The starting design is a 64-residue minibinder set against a TY-Chap N-terminal domain-containing protein from Nocardia.

Target: MTDWDRFEAGLAEELAMLPAGALVTIDTKAPDTEPGFAQFAQFEGKVLAELGAYADLDRDVGLNAPGAPLVLATGWHPPDQSDRDNWWVELPWPITSAIYRELAAMVVIGLRDAFHVSGPARLVYRAWNSKAGNRPFDLPLLGIEKL

Starting binder: MKGPITEERAIEEVNKMLAGTGLSVENITEEQLEELRAKAEKNGLLSHHMFINAVLDYKRSKKQ

Predicted starting complex, target first:
């Protein structure tokens, strides 16, 4: 089992347990050399996920990013520039554990293969609850550093 | 997206959302920001929600 396989499994499990109001960001420790990121929200009745990379800010980096064909083929919806600056999916809630595993796999393909993050040890996360005063909380199964 | 969500970036993005409304981060109330955040949640706009949420933290920290 690779480090990415372990991260993928932990991500699927943590996403499945998020309380309503939960917000999560996953960033690299060095965005100037490894610019990939993912972010998530658990809202009432839906799960939102976004994927992106820090790139040339003066153009549509989603559809023109080097990894865009792979991200599109993986199943992400492209940025729309007015409302969503990142690749995105919206899923109804509740959903099955199999769908959470699929979402986690899509995130890993994006970070590892499209945006070239060299390993999950390069990632950090934040998690907080917008419906509980932005109080931070832990996602220990991610197995990566918390900010 | 230009990088991690910072206070400066969140202020900039919320001011863009408010363009043409007569409001800015400087004069918008917390109640108005909470309404804006709820609309972003309803419409599935994750990045908007996160920027508004960061501005709420900024304004709450300034009340000290």
């Amino acid at each position: 089992m690779t480090d990415w396989d372990r991260f993928e499994a932990g991500l699927a499990e943590e996403l499945a347990m998020l309380p309503a109001g939960a917000l999560v960001t996953i960033d690299t420790k060095a965005p100037d050399t490894e610019p990939g990121f993912a972010q998530f929200a658990q809202f009432e009745g839906k799960v939102l996920a976004e994927l992106g990379a820090y790139a040339d800010l003066d153009r549509d980096v989603g559809l023109n990013a080097p990894g865009a064909p792979l991200v599109l083929a993986t199943g992400w919806h492209p940025p729309d520039q007015s409302d969503r600056d990142n690749w995105w999916v919206e899923l109804p809630w509740p959903i099955t554990s199999a769908i959470y595993r699929e979402l986690a796999a899509m995130v890993v393909i994006g970070l590892r293969d499209a945006f070239h993050v060299s390993g999950p040890a390069r990632l950090v996360y934040r998690a907080w609850n917008s419906k509980a005063g932005n109080r931070p909380f832990d996602l220990p199964l991610l197995g990566i550093e918390k900010l | 997206m230009k990088g991690p969500i910072t206070e400066e970036r969140a202020i900039e993005e919320v001011n863009k959302m408010l363009a043409g409304t007569g409001l800015s981060v400087e004069n918008i109330t917390e109640e108005q920001l909470e309404e804006l955040r709820a609309k972003a949640e309803k419409n599935g706009l994750l990045s908007h929600h996160m920027f508004i949420n960061a501005v709420l933290d900024y304004k709450r920290s300034k009340k000290q």

The binder's third helix lies across the target's strands. Binder Leu46, His49 and Met50 cover a patch that includes target Leu23, Gln39, Phe43 and Trp128, while binder Ser47 hydrogen-bonds to target Gln39, Glu50 and Asn86. The second helix, the following loop and the N-terminus touch the edges. All structures and binding changes here are computed, not measured. The reference is the best design so far.

## Mutant 1

p.Met50Ala is likely to be strongly detrimental to binding. Methionine rests against target Leu23, Thr25, Gln39 and Trp128, whereas alanine only grazes Trp128. The short side chain probably leaves this patch unfilled.

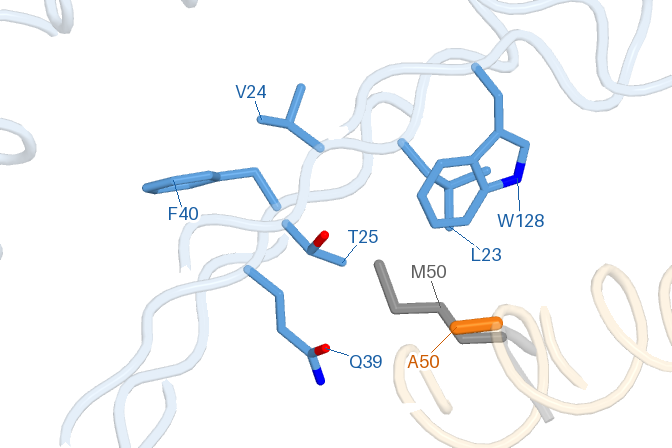
p.Met50Ala near target Leu23, Thr25, Gln39 and Trp128, with the old side chain gray, the new one orange and target residues blue. Each close-up shows one of several predicted models, with close polar atoms joined by dashes; the discussion ignores those that don't recur across predictions.

## Mutant 2

Scoring p.Lys2Glu + p.Gly3Ser + p.Ser47Asp suggests much poorer binding. No reliable pose emerges. Aspartate at 47 would put a negative charge beside target Glu50, serine's hydrogen-bond partner. Repulsion is plausible, though the N-terminal replacements may contribute.

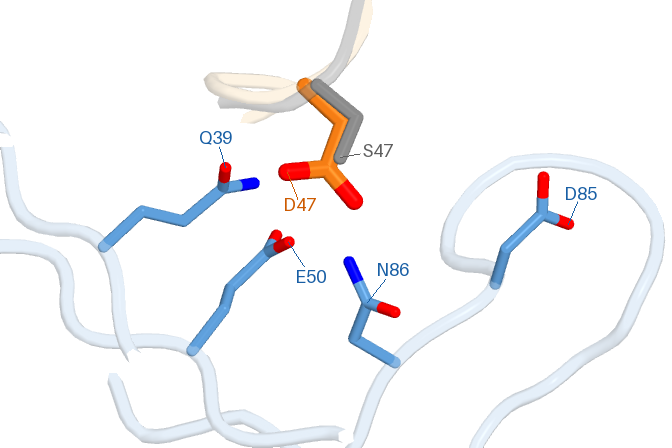
p.Ser47Asp overlaid on the earlier pose, near target Gln39, Glu50, Asp85 and Asn86.

## Mutant 3

The predicted effect of p.Arg37Met is improved target engagement. Arginine's hydrogen bond to the backbone of target Ser130 disappears, and methionine finds no lasting partner, so the contacts do not explain the gain. This mutant becomes the reference.

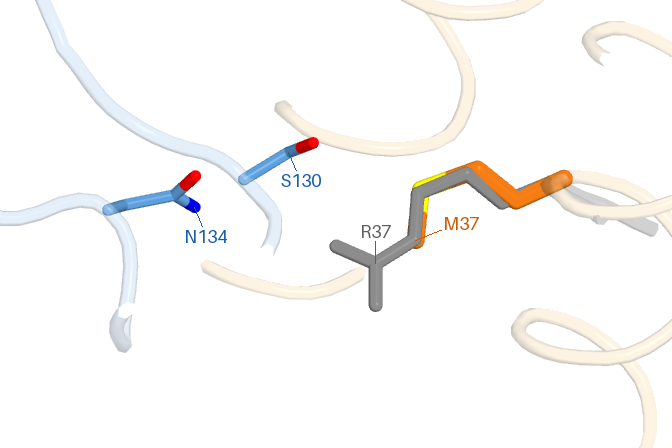
p.Arg37Met near target Ser130 and Asn134.

## Mutant 4

p.Glu41Ala + p.Lys42Glu + p.Leu45Ser is likely to weaken binding relative to the reference. Alanine still touches target Phe43 but loses the salt bridge to target Lys131. Serine hydrogen-bonds to the backbone of target Asp83 but gives up leucine's packing against Arg84. Either loss could matter. Position 42 keeps its backbone bond to target Lys46.

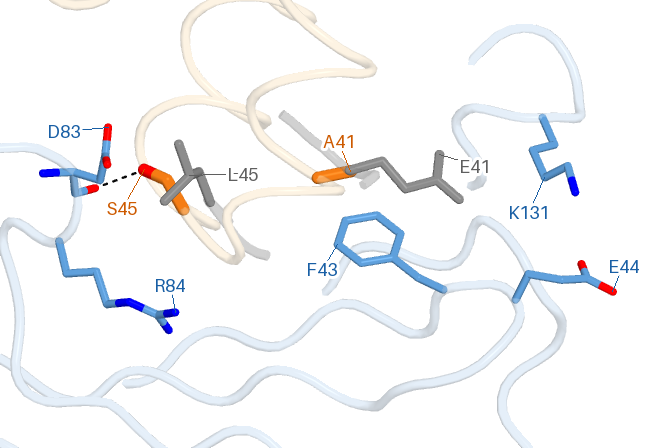
p.Glu41Ala and p.Leu45Ser near target Phe43, Asp83, Arg84 and Lys131.

## Mutant 5

Scoring p.Asn43Ser + p.Leu45Tyr + p.Asp57Glu suggests poorer binding. Tyrosine keeps leucine's contacts with target Asp83 and Arg84, glutamate keeps the hydrogen bond to target Asn134, and the backbone at 43 gains one to Arg84. Nothing here clearly accounts for the decline.

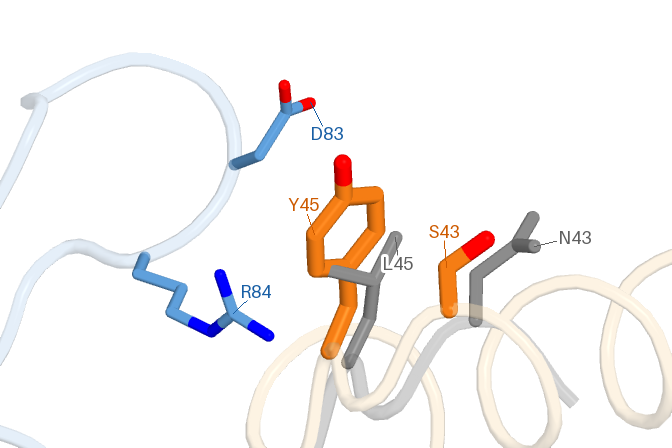
p.Leu45Tyr and p.Asn43Ser near target Asp83 and Arg84.

## Mutant 6

With p.Pro4Ala + p.Arg9Glu + p.Leu46Ile, predicted engagement is greatly reduced. Alanine loses proline's packing against target Asp27 and Tyr54, and position 9 has no stable contact either way. Isoleucine retains leucine's partners, but neighboring binder Ser47 loses its bonds to target Glu50 and Asn86. Branching close to the backbone may disturb that arrangement, though it is not tested alone.

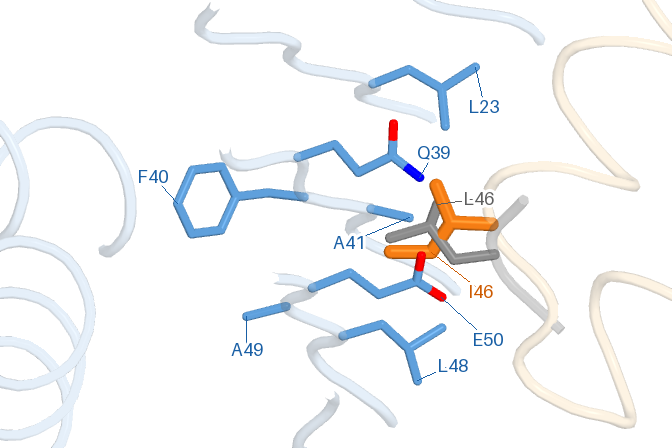
p.Leu46Ile near target Gln39, Phe40, Ala41, Leu48 and Glu50.

## Mutant 7

p.His49Phe + p.Met50Ile + p.Asp57His is likely to benefit binding. Phenylalanine keeps target Leu23 and Phe43 and also reaches Ser130. Isoleucine holds target Leu23, Gln39 and Trp128 but releases Thr25. Histidine packs against target Asn134 in place of a hydrogen bond.

Binder Asn53 gains a bond to target Trp128, while binder Glu41 loses its salt bridge. A more hydrophobic face may suit this patch, but the credit cannot be divided. All three replacements enter the reference.

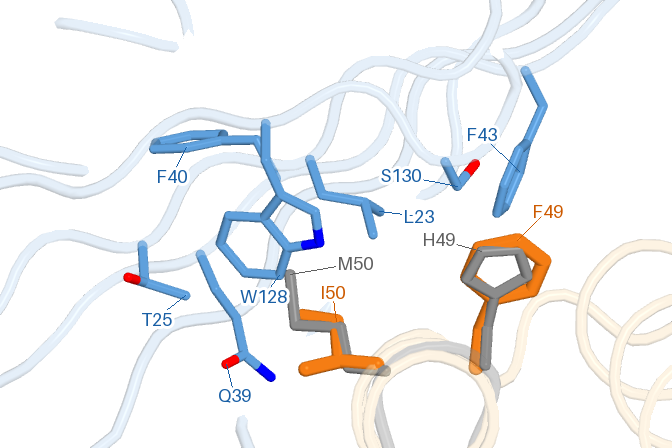
p.Met50Ile and p.His49Phe near target Leu23, Gln39, Phe43, Trp128 and Ser130.

## Mutant 8

Scoring p.Leu45Ile + p.Ser47Glu + p.Phe49Lys suggests far weaker binding. The binder has no dependable placement. Glutamate would bring acid near target Glu50 again, and lysine would put charge against nonpolar target Leu23 and Phe43. Either could be costly, and the role of isoleucine is unresolved.

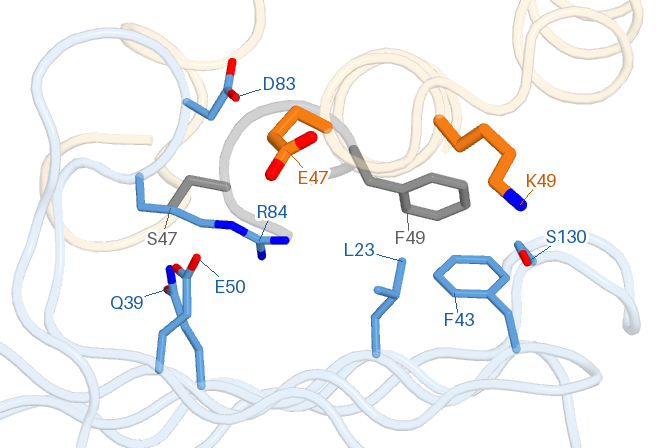
p.Phe49Lys and p.Ser47Glu near target Leu23, Gln39, Phe43 and Glu50.

## Mutant 9

The computed effect of p.Ile5Tyr + p.Glu7Pro + p.Lys42Glu is improved engagement. Position 5 trades a backbone bond to target Arg126 for one to Gln39, and tyrosine packs against target Thr25 and Trp128. Proline meets Arg126, where glutamate had no regular contact. Position 42 still bonds to target Lys46.

The backbone of binder Met1 now bonds to target Asp85 and Asn86, and that of binder Gly3 to Asn86. Better anchoring of the N-terminus may outweigh the lost bond between binder Asn53 and target Trp128. All three replacements carry forward.

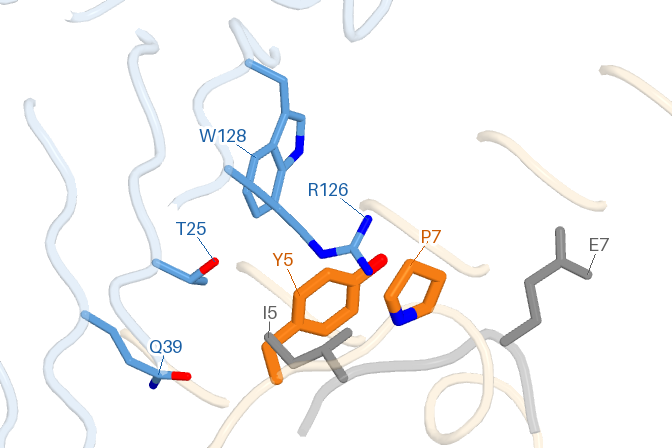
p.Ile5Tyr and p.Glu7Pro near target Thr25, Gln39, Arg126 and Trp128.

## Mutant 10

p.Gly3Gln + p.Glu41Ile + p.Asn53Thr is likely to be very detrimental to binding. The pose is too uncertain to read. In the reference, these positions hydrogen-bond to target Asn86, Lys46 and Asn134, respectively. Glycine may permit a backbone shape that glutamine resists, but no single cause is established.

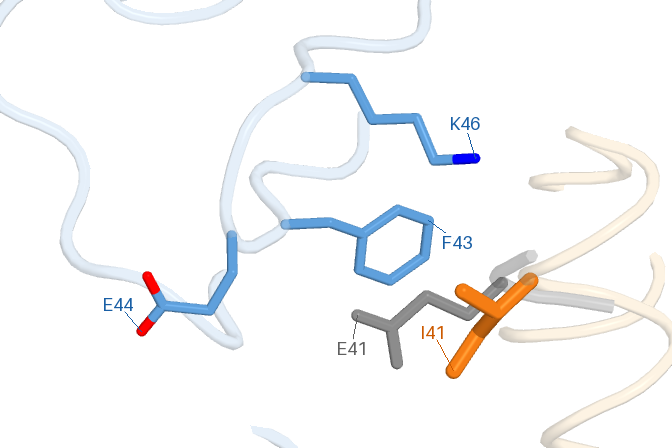
p.Glu41Ile overlaid on the earlier pose, near target Phe43, Glu44 and Lys46.

## Mutant 11

Scoring p.Glu41Phe + p.Glu42Arg + p.Asn53Ser suggests much poorer binding. The binder shifts, positions 41 and 42 lose their hold on target Phe43 and Lys46, and binder Met1 and Gly3 lose their backbone bonds. Serine bonds to target Trp128 and Asn134, and binder Arg9 gains a salt bridge to target Asp85, apparently without compensating.

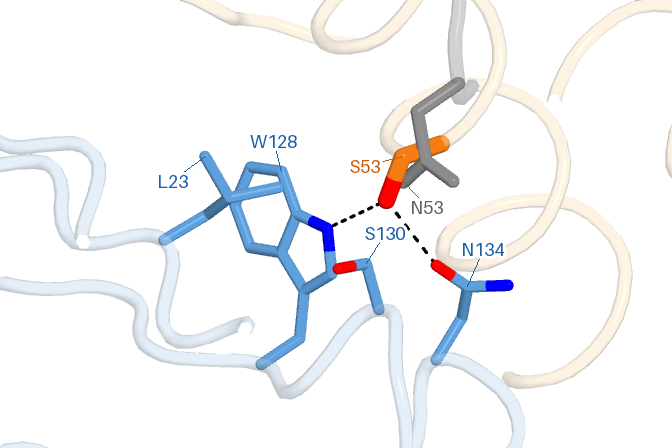
p.Asn53Ser near target Leu23, Trp128, Ser130 and Asn134.

## Mutant 12

For p.Tyr5Phe + p.Pro7Val + p.Asn43Glu, the model indicates reduced engagement. Phenylalanine leaves target Thr25 and Trp128 and merely brushes Arg126, which valine fails to hold. Binder Met1 also loses its backbone bonds. Since position 43 still bonds to target Arg84, a loosened N-terminus is the likelier explanation.

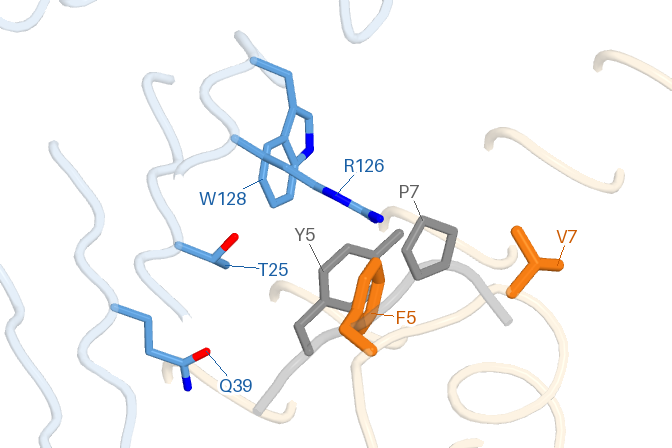
p.Tyr5Phe and p.Pro7Val near target Thr25, Gln39, Arg126 and Trp128.

## Mutant 13

p.Met1Ser is likely to impair binding. Serine hydrogen-bonds to target Asp85, but the bonds from binder positions 1 and 3 to target Asn86 disappear. Binder Pro4 leaves target Phe37, and binder Tyr5 loses its bond to target Gln39. The first residue seems to influence how the whole segment lies.

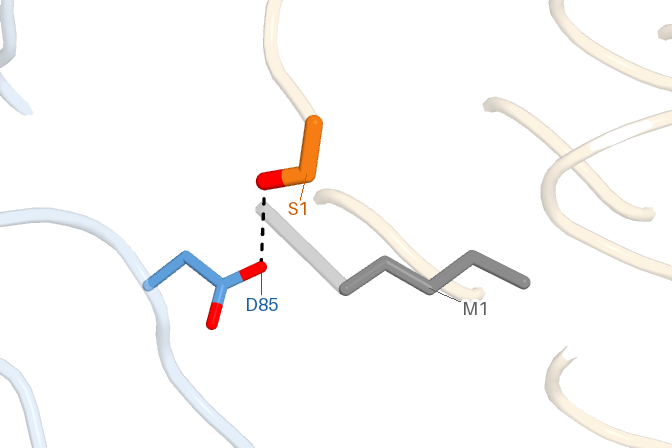
p.Met1Ser near target Asp85, with the old binder overlaid on the new pose.

## Mutant 14

Scoring p.Asn43Tyr suggests essentially unchanged binding. The bond to target Arg84 comes from the binder's backbone and persists, as it does with serine and glutamate, so the side chain probably matters little. The reference keeps asparagine.

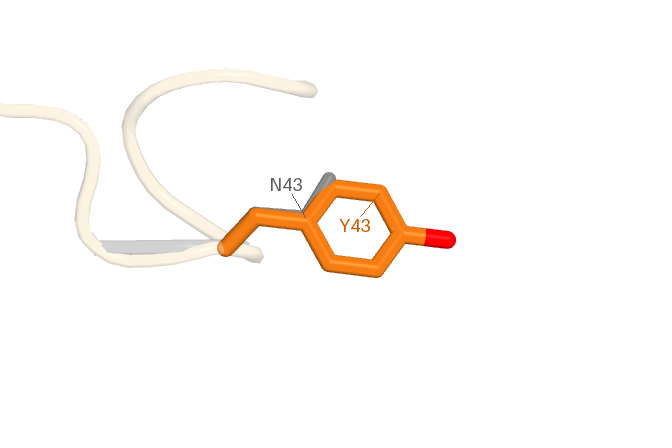
p.Asn43Tyr, with no target residue close enough to be drawn.

## Mutant 15

The modelled effect of p.Ile50Tyr is sharply reduced engagement. Tyrosine keeps isoleucine's partners, adds target Thr25 and hydrogen-bonds to the backbone of target Val24 and Phe40. However, binder Gly3 loses target Asn86, and binder Pro4 loses target Asp27 and Phe37. The larger ring may displace the N-terminus, and burying its hydroxyl may also be costly.

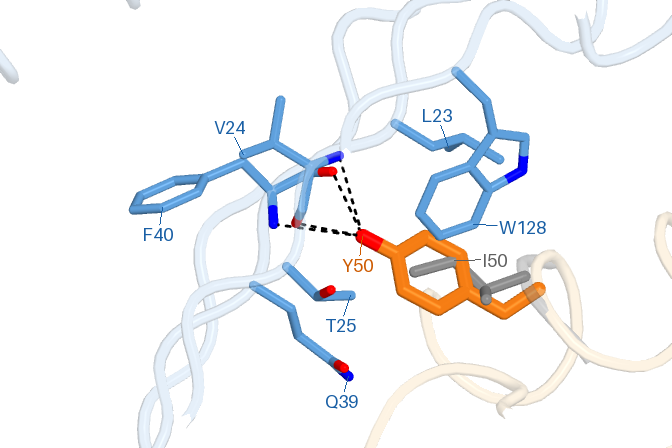
p.Ile50Tyr near target Leu23, Val24, Thr25, Gln39, Phe40 and Trp128.

## Mutant 16

p.Glu41Ile + p.Leu45Met + p.Leu46Lys is likely to harm binding severely. No trustworthy pose is found. Lysine would put a charge where leucine nestles among target Phe40, Ala41 and Leu48. That is a plausible cause, although isoleucine at 41 also appears in mutant 10, which likewise lacks a clear pose.

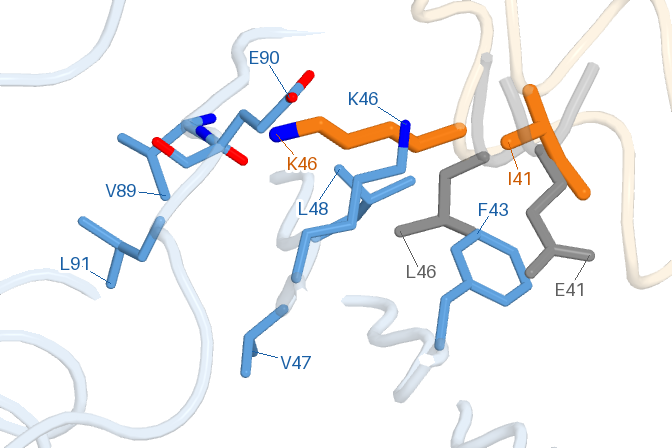
p.Leu46Lys and p.Glu41Ile overlaid on the earlier pose, near target Phe43, Lys46, Leu48 and Glu90.

## What the predictions favor

The best design is mutant 9, carrying p.Ile5Tyr + p.Glu7Pro + p.Arg37Met + p.Lys42Glu + p.His49Phe + p.Met50Ile + p.Asp57His. Its interface is modelled with confidence, and its predicted binding is far better than the starting design's.

Final binder: MKGPYTPERAIEEVNKMLAGTGLSVENITEEQLEELMAKAEENGLLSHFIFINAVLHYKRSKKQ

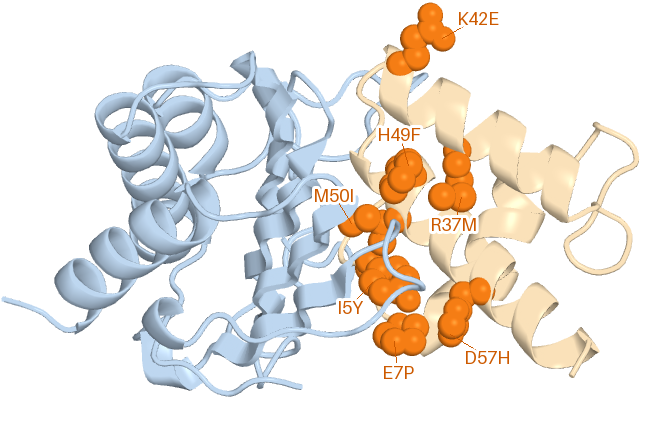
The final complex, with the target pale blue, the binder pale orange and side chains that differ from the start as orange spheres.

The predictions favor a hydrophobic center on the binder's third helix: Leu46, Phe49 and a medium-sized nonpolar residue at 50, facing target Leu48, Phe43, Leu23 and Trp128. Small, neutral Ser47 suits the polar site beside target Glu50. They also favor an N-terminus anchored by binder Met1, Gly3, Pro4, Tyr5 and Pro7. At the edges, the best design keeps Glu41, Leu45 and Asn53 and prefers methionine to arginine at 37, while position 43 appears tolerant.

Single replacements argue against alanine or tyrosine at 50 and serine at 1. Combined replacements argue, less directly, against acids at 47, lysine at 46 or 49, and isoleucine at 46. Extra hydrogen bonds do not appear to pay when they come at the expense of existing anchors.